User: The target is the phosphohistidine phosphatase SixA from Chromatiales.

Target sequence: MDLLIIRHAAAENREEFARLGRPDSERPLTRRGIDRMQMAARGLTTMALPIERLVSSPAVRAMQTAEIVAPALECREIESEGVFAPETPVNLAVEWLRKQPRVEGMAVVGHEPHIGQLAETLIAGRPGGNMPMKKGGMMLVRFDNAIGYGSGKLVWALPPAVLRALAD

Starting minibinder: GEEEMVRTLAKLLRASKLMSEEMGIIMFKEFLSKRFGFKLKREAGRIERILEKVVERVRDKDYEKNKEFLKRVLEAVKAS

Model: All structures and outcomes here come from computed predictions of the interface, not from measurements.

User: What do L18Y and I26T do to the starting binder?

Model: They make it a poorer predicted binder. In helix 1, L18 rests against the target's V162, while I26 in helix 2 grazes the target's V155. The variant has no reliable placement, so either the bulkier tyrosine or the more polar threonine could be responsible.

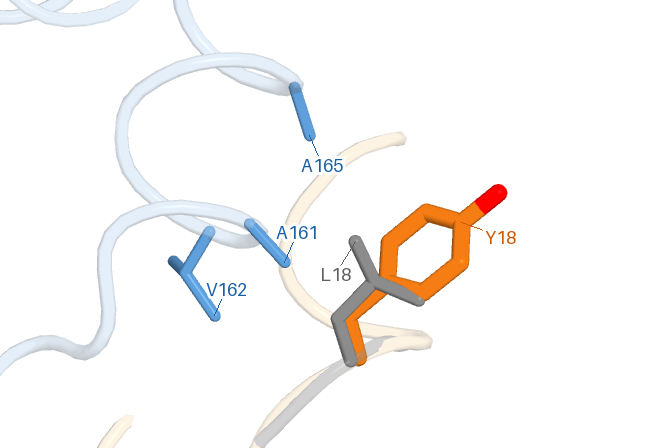
L18Y near target A161, V162 and A165, with the old side chain gray, the new one orange and target residues blue. Here and below, any dashes link polar atoms that lie close in one sampled model; the discussion ignores those that don't recur across predictions.

User: What about M19K with E30P?

Model: The modelled interaction gets weaker. The binder's loop residue M19 lightly touches target L158 and V162, and E30 in helix 2 forms a salt bridge with target R142 while lying against V155. The new contacts are uncertain. Proline removes the charge and may distort the helix, and lysine brings charge toward a nonpolar patch.

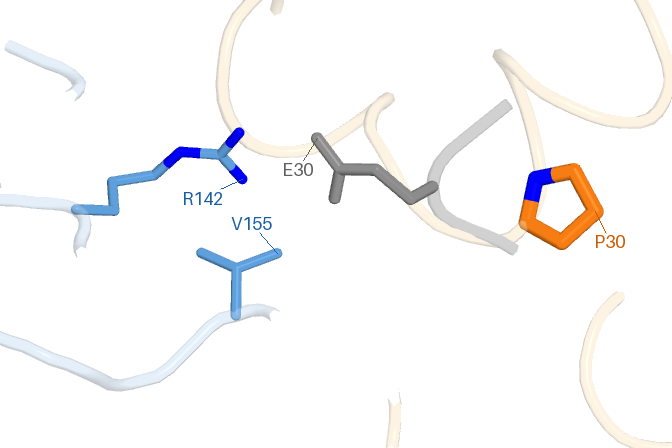
E30P overlaid on the earlier design's pose, beside target R142 and V155.

User: And K11H with E30I?

Model: This variant is a poorer predicted binder, so the starting design remains the template. K11 in helix 1 only brushes target T46 and L166. Isoleucine suits a helix better than proline but cannot replace E30's salt bridge. That is a plausible cost, though the variant's placement is unclear and K11H may contribute.

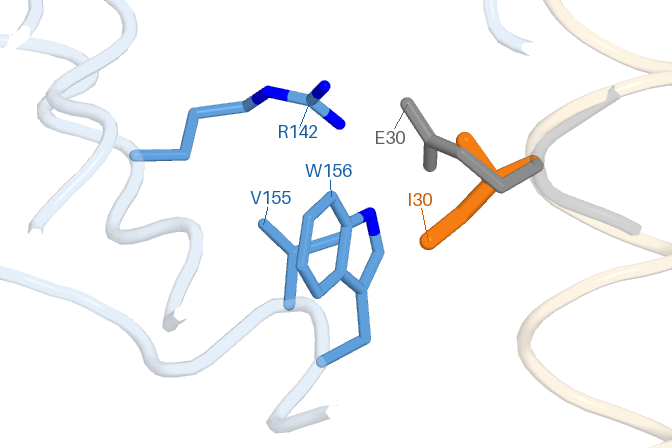
E30I superimposed on the earlier pose, with target R142, V155 and W156.

User: How do E22S and F31M fare?

Model: The modelled interaction gets stronger, and this variant becomes the template. Both positions are in helix 2, where neither original residue holds a steady target contact. S22 still makes none, but M31 now settles against target M47. Flexible methionine may fit where a rigid ring does not, although its effect is not separated from that of E22S.

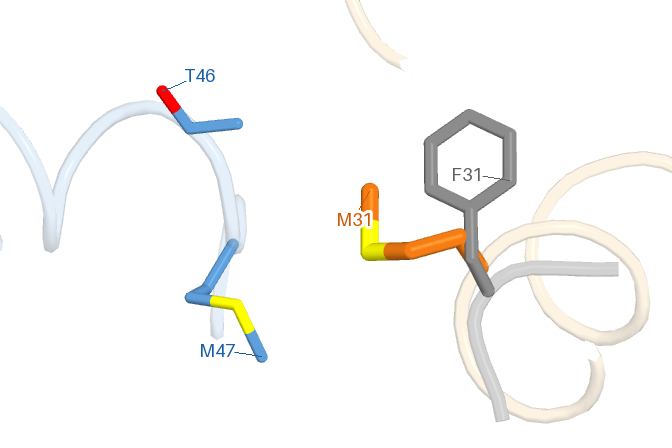
F31M beside target T46 and M47.

User: What happens with I26A and K34Y?

Model: Predicted binding weakens. In helix 2, A26 skims target V155 much as isoleucine does. K34 donates a hydrogen bond to the backbone of target A48, whereas Y34 simply lies against that residue. Losing the bond may matter, as may the smaller nonpolar surface at position 26.

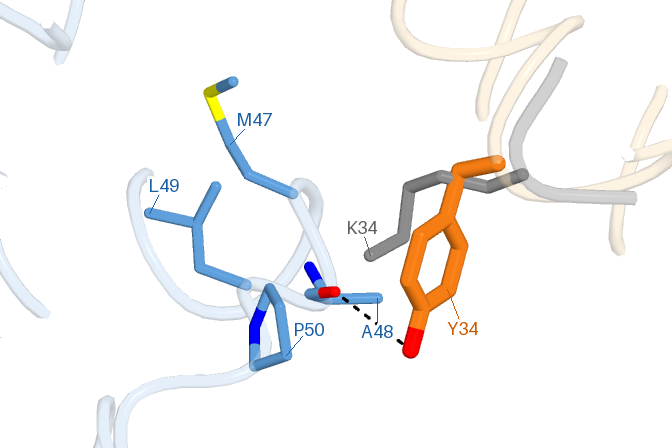
K34Y with target M47, A48, L49 and P50.

User: How about L18M and M27Y?

Model: The result is a much poorer predicted binder, with no dependable bound arrangement. In the template, L18 meets target V162, and M27 in helix 2 nestles among target M47, W156 and L158. Tyrosine's rigid ring and polar hydroxyl may fit that hydrophobic cluster badly, but L18M could share the blame.

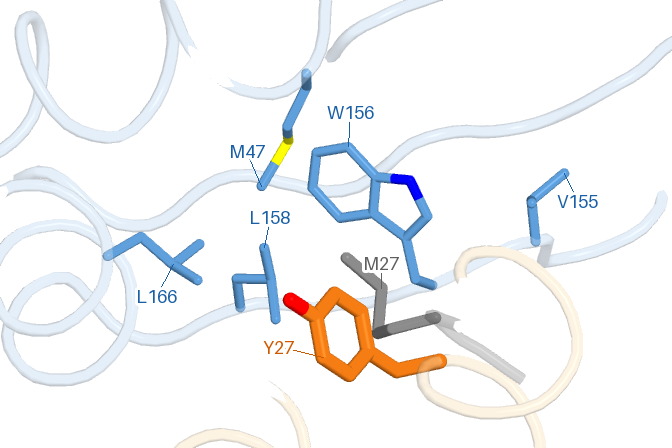
M27Y among target M47, V155, W156, L158 and L166.

User: What do A15Y and M23H give?

Model: A far weaker modelled interaction. A15 in helix 1 sits against target A165 and L166, and M23 in helix 2 leans on target W156. Neither replacement can be placed with confidence. Tyrosine may crowd a space suited to alanine, while the more polar histidine may cover the tryptophan less well.

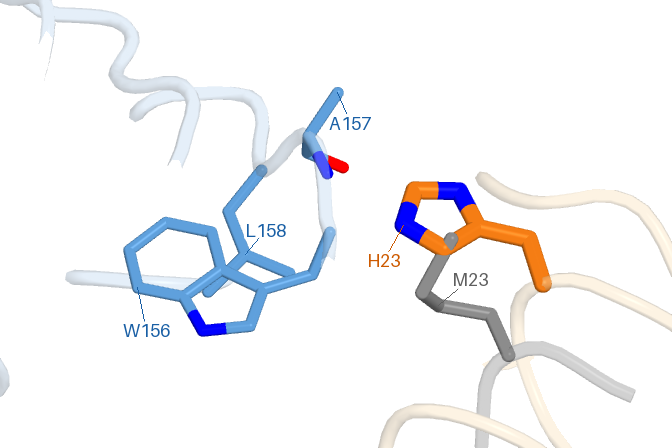
M23H near target W156, A157 and L158.

User: What is the effect of V54A with A76S?

Model: This is a better predicted binder and becomes the template. Position 54 in helix 3 and position 76 in helix 4 have no stable target contact before or after. Elsewhere, binder M31 gains contact with target T46, and binder R35 hydrogen-bonds to the T46 backbone. Binder K34 also comes near target R142, a potentially repulsive pairing. The mutations may subtly shift how the helices sit, but that is an inference.

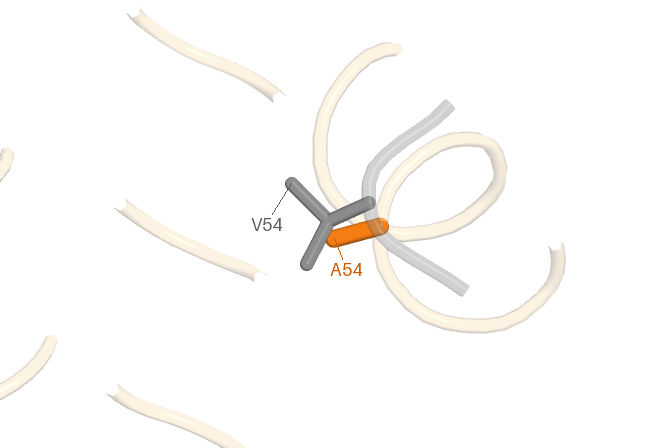
V54A, with no target residue near enough to draw.

User: And A10S with R42E?

Model: The modelled interaction weakens. Neither position 10 in helix 1 nor position 42 in a loop engages the target steadily, with either side chain. Yet the binder's M31 and R35 lose their new contacts with target T46, and its K34 is no longer near target R142. This suggests an indirect effect on how helix 2 sits.

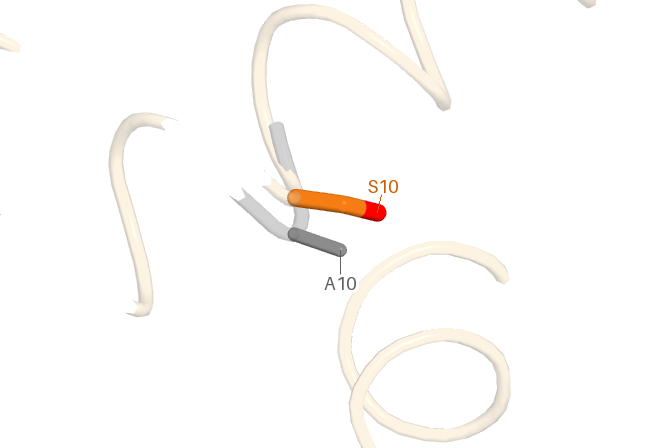
A10S, with no target residue within drawing range.

User: What comes of E43D and F69L?

Model: Predicted binding strengthens, and both mutations join the template. They shorten an acidic loop side chain and replace an aromatic ring in helix 4 with a smaller hydrophobic group. Neither site has a persistent target contact in either form, so the contacts do not explain the gain.

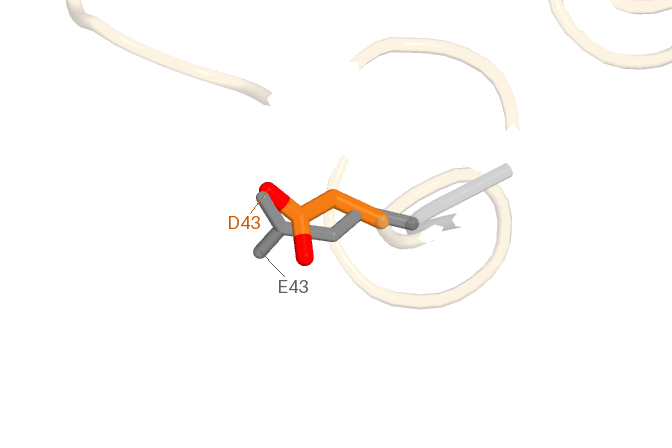
E43D, with no target residue close enough to show.

User: How does T8V do alongside R42E?

Model: The modelled interaction is essentially unchanged, and the template stays. In helix 1, V8 grazes target T46 just as the similarly shaped threonine does, and position 42 still lacks a steady contact. R42E is thus tolerated here, which casts some suspicion on A10S earlier, although the template and partner mutation both differ.

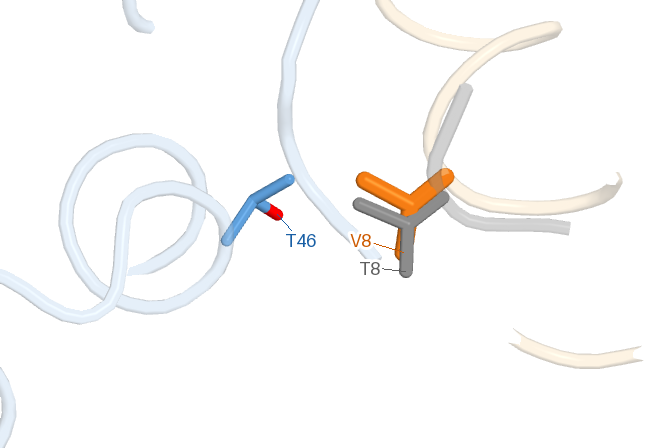
T8V next to target T46.

User: What about A15S and M31I?

Model: Together they make a much poorer predicted binder. S15 keeps alanine's contacts with target A165 and L166, but puts a hydroxyl against nonpolar side chains. Branched I31 retains target M47 but lacks methionine's contact with T46. The cost of burying a polar group, the shorter reach, or both could account for the drop.

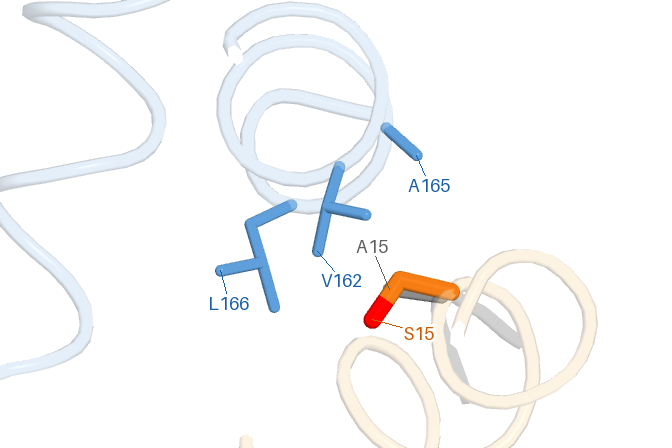
A15S facing target V162, A165 and L166.

User: What happens with I26F and M31Y?

Model: The modelled interaction gets much weaker. In this template I26 rests on target V155, and F26 reaches W156 as well. Y31 keeps methionine's contacts with target T46 and M47 and adds a hydrogen bond to T46. However, binder M23 loses target W156, and binder M27 loses target M47 and L158. The larger rings seem to gain local contacts by prying the neighboring methionines away.

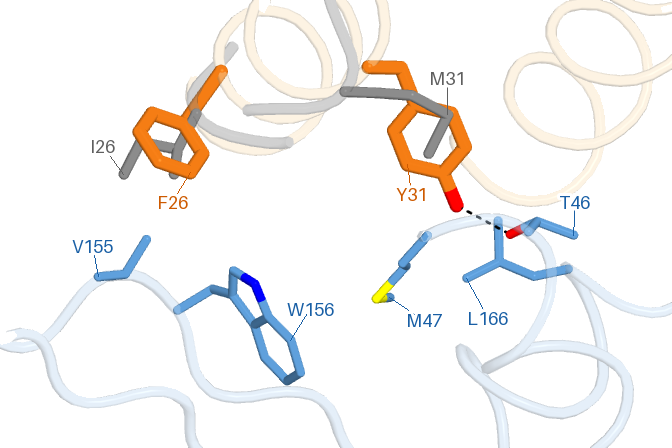
M31Y and I26F with target T46, M47, V155, W156 and L166.

User: How do M27L and K34S compare with the template?

Model: They yield a poorer predicted binder. L27 still meets target W156 and L158 but misses M47, which the longer methionine reaches. S34 only brushes target R142 and removes the positive charge that K34 holds near it. Any relief from repulsion is apparently outweighed, perhaps by the lost packing.

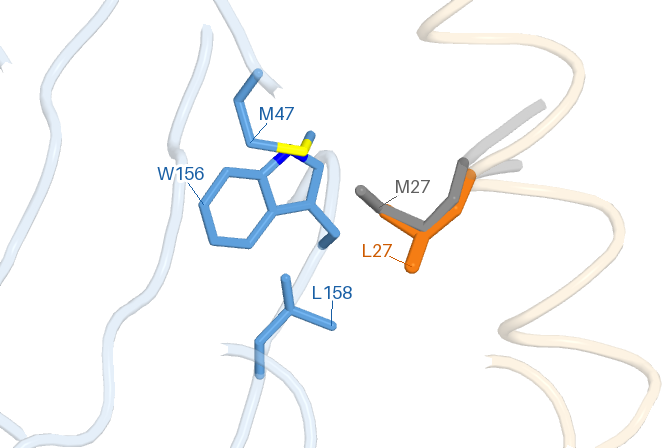
M27L among target M47, W156 and L158.

User: And E30I with R35Y?

Model: Predicted binding is far weaker, and the variant has no trustworthy docked position. E30I removes the charge that pairs with target R142. R35, also in helix 2, hydrogen-bonds to the backbone of target T46 and lies against A48, a geometry tyrosine may be unable to copy. The helix plausibly loses polar anchoring at both sites.

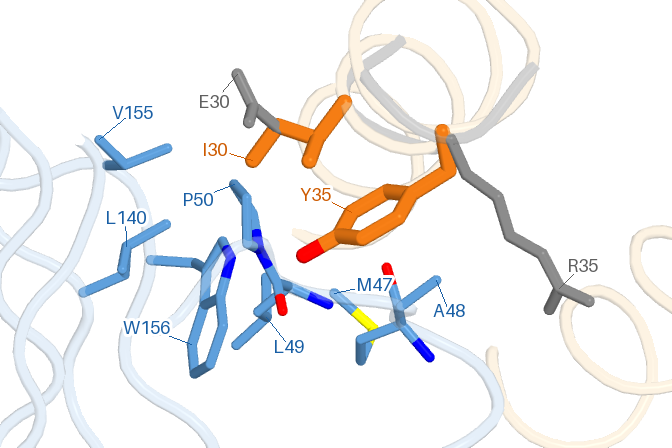
R35Y and E30I laid over the earlier pose, with target residues including M47, A48, V155 and W156.

User: What does L18F with R35Y do?

Model: It produces a much poorer predicted binder whose contacts cannot be assigned reliably. Phenylalanine may be too bulky where L18 meets target V162, and tyrosine replaces the arginine that bonds to target T46. Both variants containing R35Y fall sharply, which points toward arginine mattering without isolating it.

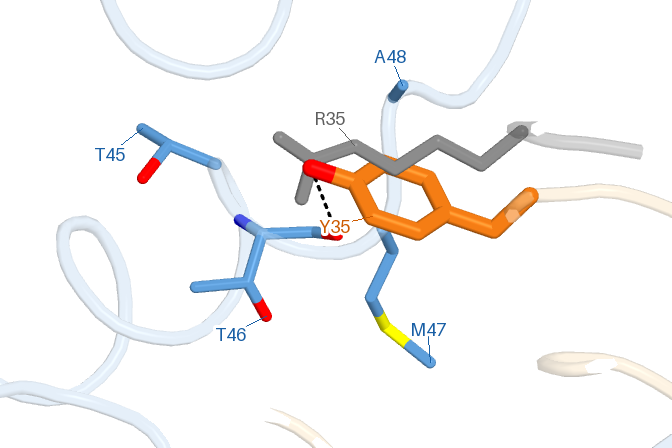
R35Y near target T45, T46, M47 and A48.

User: Which design is best overall, and what does this target want from a binder?

Model: The best design carries E22S, F31M, E43D, V54A, F69L and A76S. It is a far better predicted binder than the start, with a confidently modelled interface.

Its sequence: GEEEMVRTLAKLLRASKLMSESMGIIMFKEMLSKRFGFKLKRDAGRIERILEKAVERVRDKDYEKNKELLKRVLESVKAS

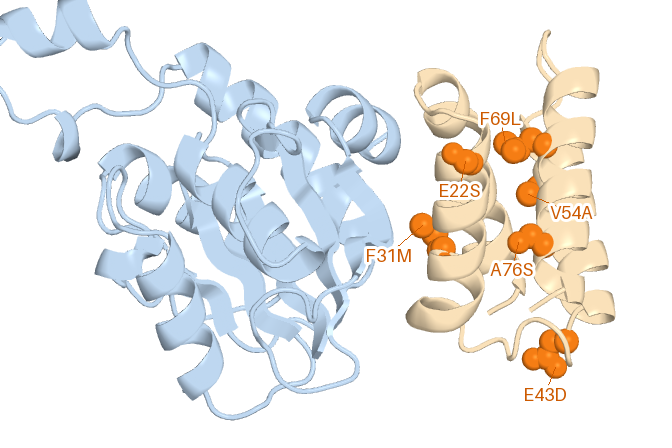
The whole final complex, with the target pale blue, the binder pale orange and side chains that differ from the start as orange spheres.

The predictions favor a closely fitted hydrophobic face on binder helices 1 and 2, though paired mutations leave each individual preference an inference. Helix 2 does best with flexible methionines: M23 on target W156, M27 across target M47, W156 and L158, and M31 on target T46 and M47. Its I26 covers target V155. On helix 1, L12 meets target L166, small nonpolar A15 fits against target A165 and L166, and L18 covers target V162.

Around that face, the predictions favor keeping the binder's acidic E30 opposite target R142, and its long hydrogen-bond donor R35 at the backbone of target T46. Binder K11 also forms a salt bridge with target D168 in the final model. Positions without direct contact deserve attention too, since modest substitutions there can move predicted binding either way.

The changes to avoid, on these predictions, are new aromatic rings on the contact face, polar groups at binder positions 15 and 23, branched replacements for M27 or M31, and loss of the E30 charge. An added contact is unlikely to help if it displaces the existing methionine packing.